Client: What stands out at this site on the target, a histidine phosphatase family protein from Bacillaceae?

Consultant: A loop methionine, whose flexible, greasy side chain lies against the minibinder. Structures and binding effects here are all computed, and none has been tested experimentally.

Client: The target sequence is: MKVLLIRHGKSEKSGGGQIDIPLSEKGLLQAQKVSQYLAKHQPIDRIYSSPLTRALHTAQAIGETTGTPVQVDVQMMERTSGIFDGYTNEEREERYPSEWLYFSNHRAEAAPNGESLFHLDERVSQVMDRVVDASSNDTIAIVSHGEWINLFLHKVLEVPLYHYPMFKVKPASVSLLSFKKTGQKVVHYLNRVY

The starting binder is: MDEIEFLREFADNMALENARFLLSKDDDDDDKRPVYLIFPDGDNYIVIEFLYDKETGELTIIGVPIITEEQVKALLSLFPDIVDVDDDDD

Predicted complex (target, then binder):
């Protein structure tokens, strides 16, 4: 099976987490560019998306240009940072200076009212078990978020979560992986922007 | 894109300092080339072993052992033709 990991286009504000921040105008243009590229160069059999509108609208742009239906999966939502969701790093430092300093140095732990890295790992694993089928010749697309995709890449490359986050995941980036029947995993490319 | 350009692109996507790529010298008789991504993990190293297919441009993930500095030196001594690829030029 081939798996496309696609981060949503740029949002109007950084630090959304599970707050439903929409795509910016630049993010809409990025979604259009990636959609046109994939329609020309990469057949897609199924599209899965986070329900958050910045991801869903990116996925819908791809679905329209490729003629592929979009299925929503709530387990593809961004990691919630709890009380920090909806704030930029500057706003977090101003509003919650002690809590933000602690969380910035302990990224595996849950922020107040947030989810731990282990909870994110569990729901990424559940998605992989449900949608990744190494015996299939299908190409699937997963439209999700920066931390969710980063953790997926940690699992595929078997990099310990102790090093999380290891990967750069740019807005509207595409990463292409293969899961072979042999159990081998292939990296075709990571973090390409069109 | 040749394997060095691909590995530089791959490295640019990593957020770690002191990561090193080791690749064997190109052997015209071999279609597949071992590639190692090595970075420190406390007193040990993480090694991601890939096999680069020169025809397809694909990296196959072979394994990810946690290894010591002495085991890294032993790996280098077994492959005297392994060439370090620095990714810090950019």
């Amino acid at each position: 099976m081939k798996v496309l990991l696609i981060r949503h286009g740029k949002s109007e504000k950084s630090g959304g987490g599970q707050i439903d921040i929409p795509l910016s105008e630049k993010g809409l243009l990025q979604a259009q560019k990636v959609s046109q590229y994939l329609a020309k160069h990469q057949p897609i059999d199924r599209i899965y998306s986070s329900p958050l509108t910045r991801a869903l609208h990116t996925a819908q742009a791809i679905g329209e240009t490729t003629g592929t239906p979009v299925q929503v999966d709530v387990q593809m939502m961004e990691r919630t940072s709890g009380i920090f969701d909806g704030y930029t790093n500057e706003e977090r430092e101003e509003r919650y200076p002690s809590e933000w300093l602690y969380f910035s140095n302990h990224r595996a732990e849950a922020a107040p009212n947030g989810e731990s890295l282990f909870h994110l790992d569990e729901r990424v694993s559940q998605v992989m078990d449900r949608v990744v089928d190494a015996s299939s010749n299908d190409t699937i697309a997963i439209v999700s978020h920066g931390e969710w995709i980063n953790l997926f890449l940690h699992k595929v490359l078997e990099v310990p979560l102790y090093h999380y986050p290891m990967f750069k995941v740019k807005p509207a980036s595409v990463s292409l992986l293969s899961f072979k029947k042999t159990g081998q995993k292939v990296v075709h490319y990571l973090n390409r922007v069109y | 894109m040749d394997e060095i350009e691909f590995l530089r692109e791959f490295a640019d996507n990593m957020a770690l300092e002191n990561a090193r790529f080791l690749l064997s010298k190109d052997d015209d008789d071999d279609d597949k080339r071992p590639v190692y991504l090595i970075f420190p993990d406390g007193d040990n190293y993480i090694v991601i072993e890939f096999l680069y297919d020169k025809e397809t441009g694909e990296l196959t993930i072979i394994g990810v052992p946690i290894i010591t500095e002495e085991q890294v030196k032993a790996l280098l001594s077994l492959f005297p033709d392994i060439v370090d690829v620095d990714d810090d030029d950019d």

How would a design carrying I46L, in the binder's third strand, fare against this parent?

Consultant: Likely better, so it becomes the parent. Isoleucine touches the target's P160 and H163, while leucine here touches only P160. The contacts don't explain the gain, though leucine's different branching may fit better.

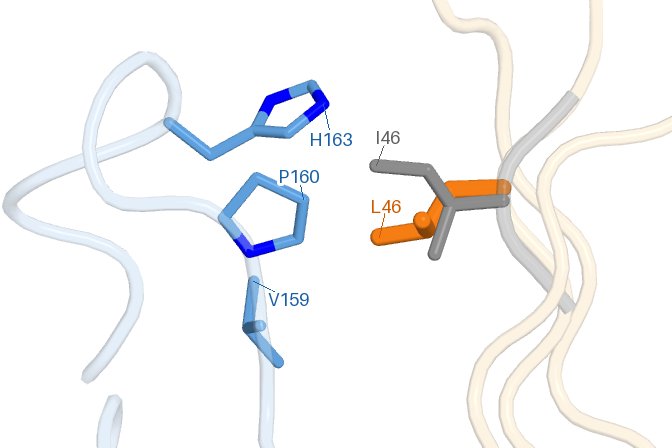
I46L near the target's V159, P160 and H163, with the old side chain gray, the new one orange and target residues blue. Throughout, dashed lines are the polar contacts of just the one model drawn; only those that persist from model to model count as bonds in the text.

Client: Should I expect N13D, in the first helix, to leave binding intact or change it?

Consultant: Change it for the worse, by prediction. N13 hydrogen-bonds to the target's N191 and the backbones of K168 and L190. With aspartate, the binder has no reliable modeled placement. Losing the amide's hydrogen-bond donor may be why.

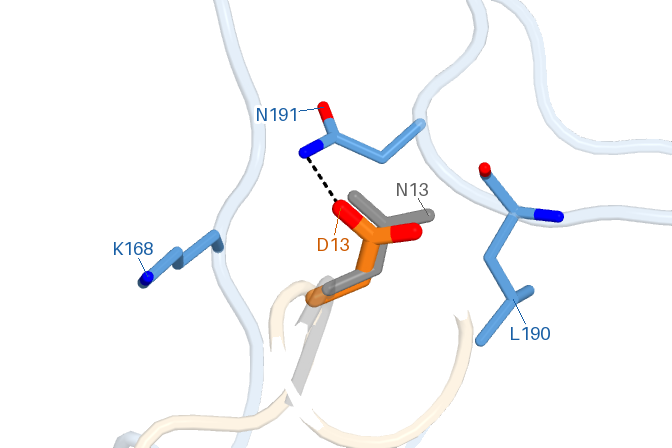
N13D with the target's K168, L190 and N191.

Client: Consider M14F, in the following loop. Does it raise, lower or preserve binding?

Consultant: It raises predicted binding greatly and joins the parent. Phenylalanine keeps methionine's contacts with the target's M166 and F167 and adds L157 and L190, while binder I48 reaches V159. The ring probably fills this hydrophobic patch more completely.

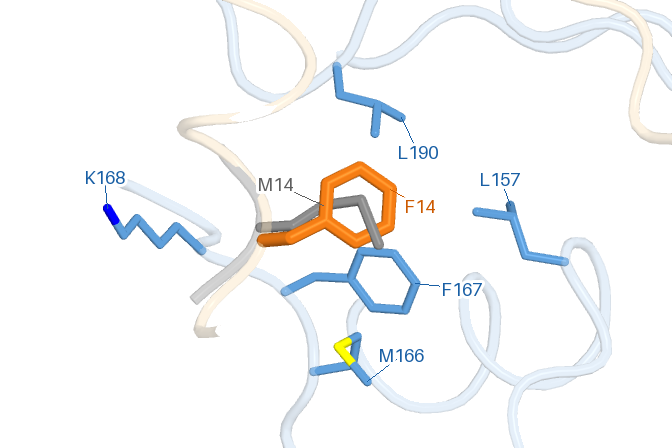
M14F with the target's L157, M166, F167, K168 and L190.

Client: Say whether F39A, in the second strand, raises binding.

Consultant: It doesn't; predicted binding is flat, and the parent stays. The ring rests on the target's M166, which alanine cannot reach. Other contacts shift too, but the ring seems dispensable.

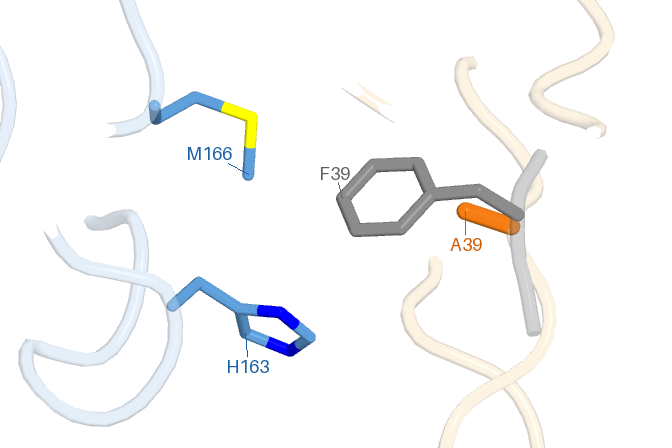
F39A with the target's H163 and M166.

Client: How would a design with L16F, in the loop, fare?

Consultant: Likely on par with the parent, which stays. Leucine touches the target's M166, whereas phenylalanine finds no lasting partner, suggesting that this contact adds little.

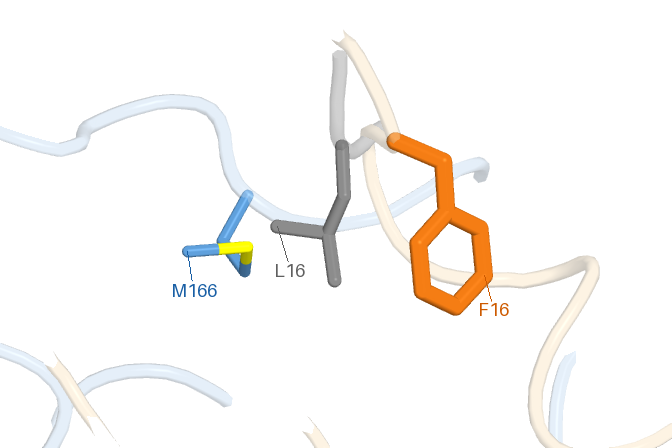
L16F with the target's M166.

Client: Would L16I leave binding intact or change it?

Consultant: Leave it intact, as modeled, so L16 stays. Isoleucine retains the M166 contact, though binder F14 loses the target's L190. This position appears tolerant of different hydrophobic shapes.

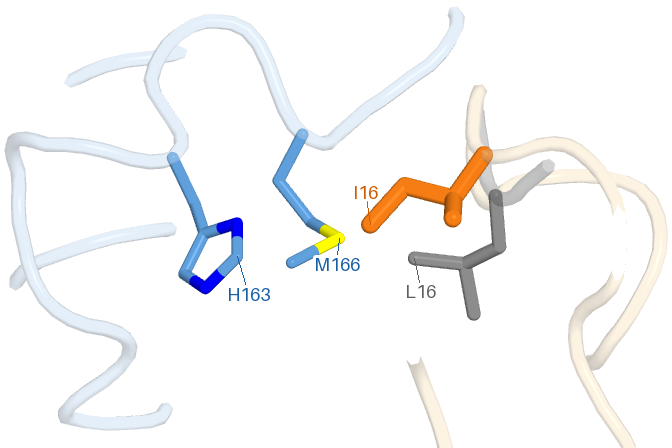
L16I with the target's H163 and M166.

Client: What does V64T, in the loop after the fourth strand, do to binding?

Consultant: It raises it in the prediction and is carried forward. Valine touches only the target's E158. Threonine keeps that, adds V159 and hydrogen-bonds to the L157 backbone. A hydroxyl on a similarly sized side chain plausibly explains the gain, despite a lost salt bridge between binder E9 and target R192.

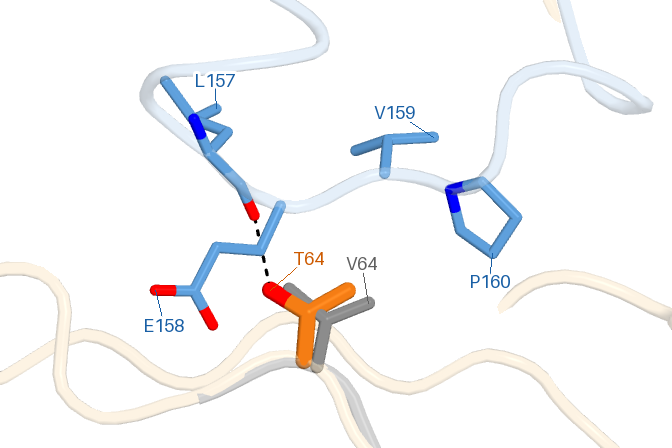
V64T with the target's L157, E158, V159 and P160.

Client: Say whether L46A raises binding.

Consultant: It doesn't; it lowers predicted binding, so leucine stays. In the current parent, L46 lies against the target's P160 and H163, and alanine holds neither. Binder F39 picks up V159 and H163, apparently without making up for the missing bulk.

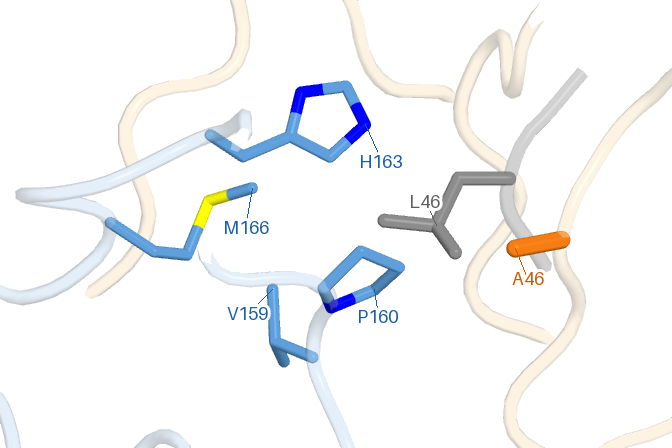
L46A with the target's V159, P160, H163 and M166.

Client: How would D12S, in the first helix, compare with the parent?

Consultant: Likely on par, and it is not kept. Both residues hydrogen-bond to the target's K168 through their own backbone, which probably makes the side chain secondary.

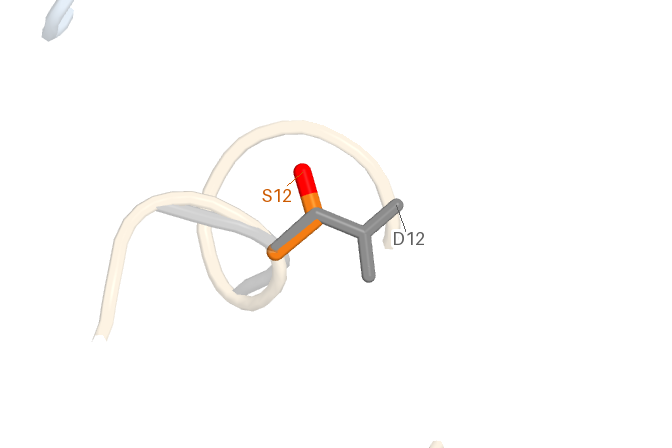
D12S, with no target residue close enough to be drawn.

Client: Should I expect F10A, in the same helix, to change binding?

Consultant: Yes, for the worse in the model, so F10 stays. Its ring covers the target's V187 and L190, and alanine loses both. Binder F14 also loses L190, and F50 loses L157, suggesting that the ring supports a shared hydrophobic cluster.

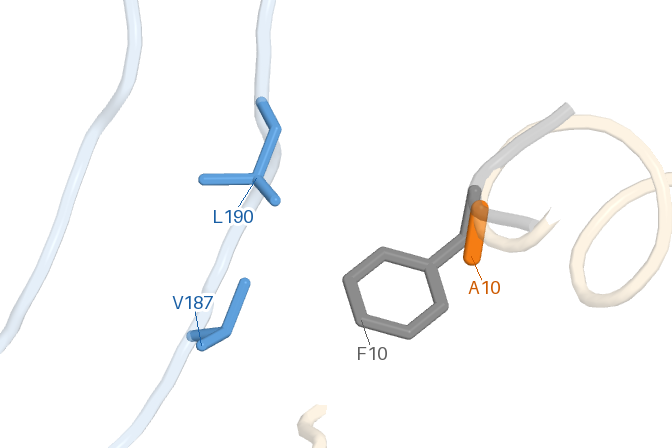
F10A with the target's V187 and L190.

Client: Consider L46Q. Does it raise, lower or preserve binding?

Consultant: It lowers predicted binding sharply and is dropped. Glutamine keeps the target's P160 but loses H163, and binder I61 comes away from V156 and V187. A polar amide is probably costly to bury against proline.

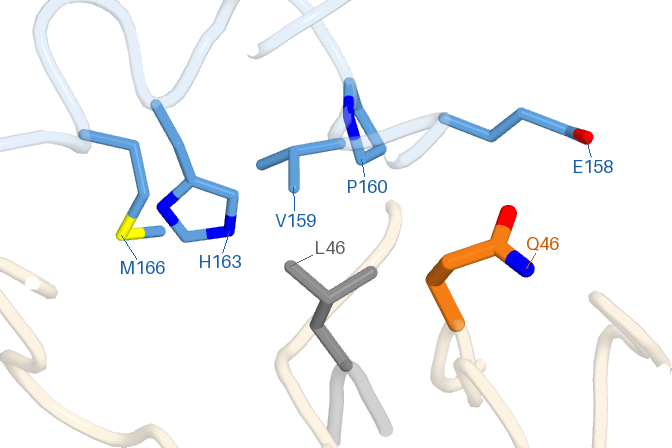
L46Q with the target's E158, V159, P160, H163 and M166.

Client: Does A15S, in the loop, raise binding?

Consultant: It doesn't; computed binding is flat, and alanine stays. Either residue touches the target's M166 and forms a backbone-to-backbone hydrogen bond with it. The hydroxyl finds no new partner.

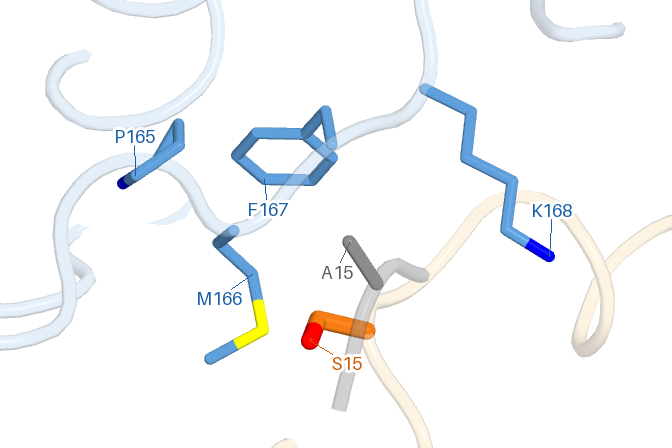
A15S with the target's P165, M166, F167 and K168.

Client: How would a design carrying L46F fare?

Consultant: Likely worse than the parent, which stays. The ring keeps the target's P160 and trades H163 for V159. Binder I48 loses V159, and I61 loses packing against K185 and V187. The ring may crowd its neighbors, so shape seems to matter as well as hydrophobicity.

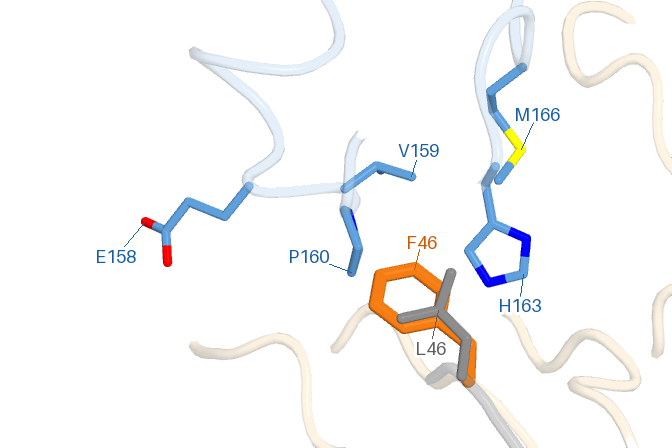
L46F with the target's E158, V159, P160, H163 and M166.

Client: Would E58S, in the fourth strand, leave binding intact or change it?

Consultant: It is expected to leave it intact, and the parent is unchanged. Glutamate forms a salt bridge with the target's K180 and touches V186 and H188; serine keeps only H188. The E9 bridge to target R192 returns and may compensate, or these charge pairs may simply contribute little.

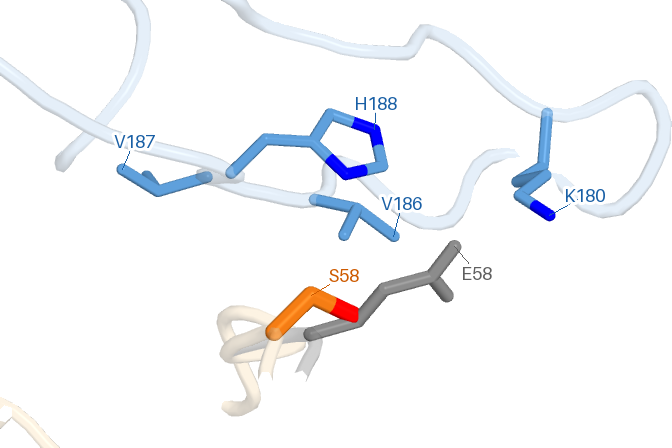
E58S with the target's K180, V186, V187 and H188.

Client: What does T60Q, along that strand, do to binding?

Consultant: It preserves it, by prediction, and is not adopted. Both side chains lean on the target's Q184, and the longer one gains nothing further.

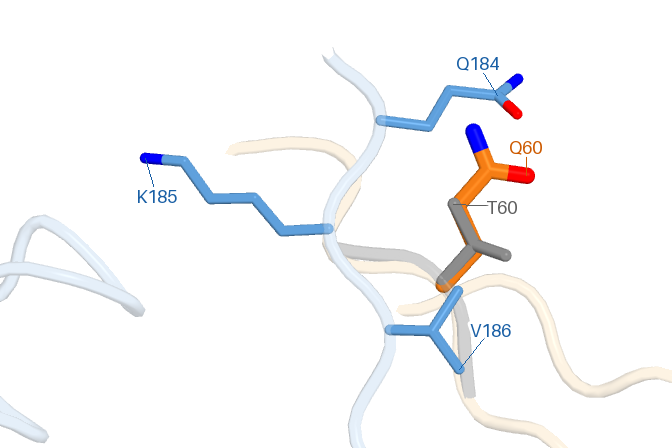
T60Q with the target's Q184, K185 and V186.

Client: Say whether F14K raises binding.

Consultant: It doesn't; predicted binding falls steeply, so F14 stays. Lysine keeps none of the ring's contacts with the target's L157, M166, F167 and L190. Binder D12 and N13 also lose their hydrogen bonds to K168. A charge seems unwelcome on a patch that accepts methionine and prefers phenylalanine.

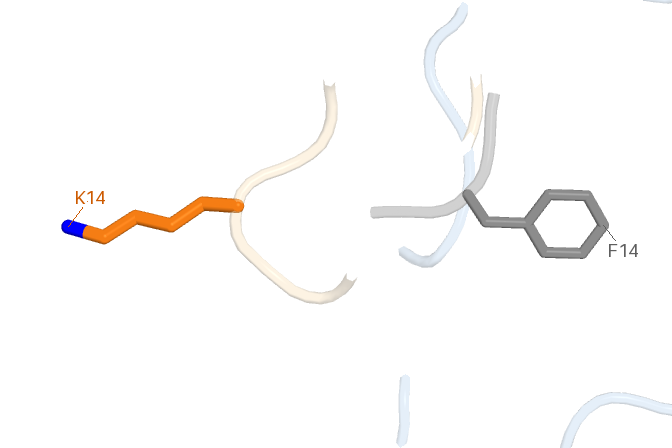
F14K, with the old binder laid onto the new pose and no target residue close enough to be drawn.

Client: How would N13K fare against the parent?

Consultant: Likely far worse, so it is dropped. Asparagine's hydrogen bonds to the target's K168, L190 and N191 vanish, and lysine only grazes H188, Y189 and L190. Taken with aspartate, this suggests that the spot needs a short, neutral amide that both donates and accepts hydrogen bonds.

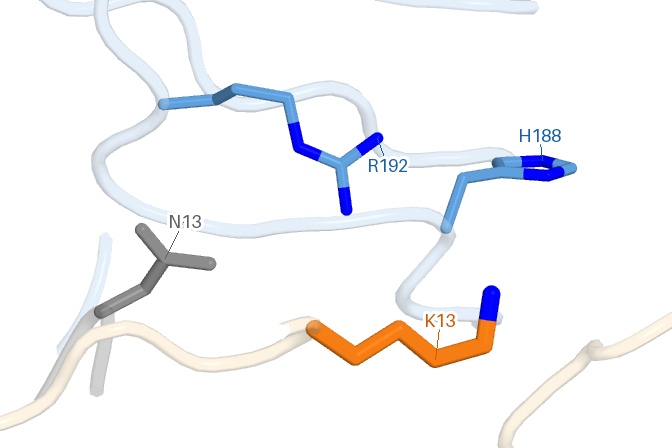
N13K with the target's H188 and R192, the old binder laid onto the new pose.

Client: Which design is best overall?

Consultant: The one carrying I46L, M14F and V64T. It is predicted to bind far better than the start, with a confidently modeled interface.

Its sequence is: MDEIEFLREFADNFALENARFLLSKDDDDDDKRPVYLIFPDGDNYLVIEFLYDKETGELTIIGTPIITEEQVKALLSLFPDIVDVDDDDD

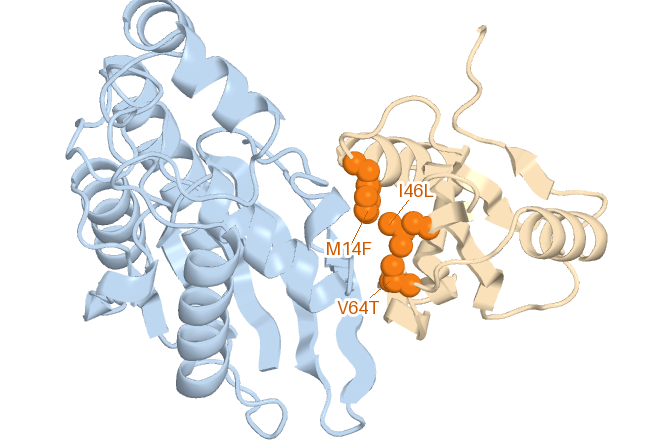
The final complex, with the target pale blue, the binder pale orange and side chains that differ from the start as orange spheres.

Client: What does this target want from a binder?

Consultant: The predictions favor aromatic rings at binder positions 10 and 14, covering the target's L157, M166, F167, V187 and L190. They favor asparagine at 13 for hydrogen bonds to L190 and N191, leucine at 46 against P160 and H163, and threonine at 64 to reach the L157 backbone. Binder L59 and I61 also pair through their backbones with target V187 and K185, though no swap probes them.

Binder positions 12, 15, 16, 39, 58 and 60 tolerate the swaps tried. The models argue against a charge at 13 or 14, shrinking 10 to alanine, and a tiny, polar or aromatic side chain at 46.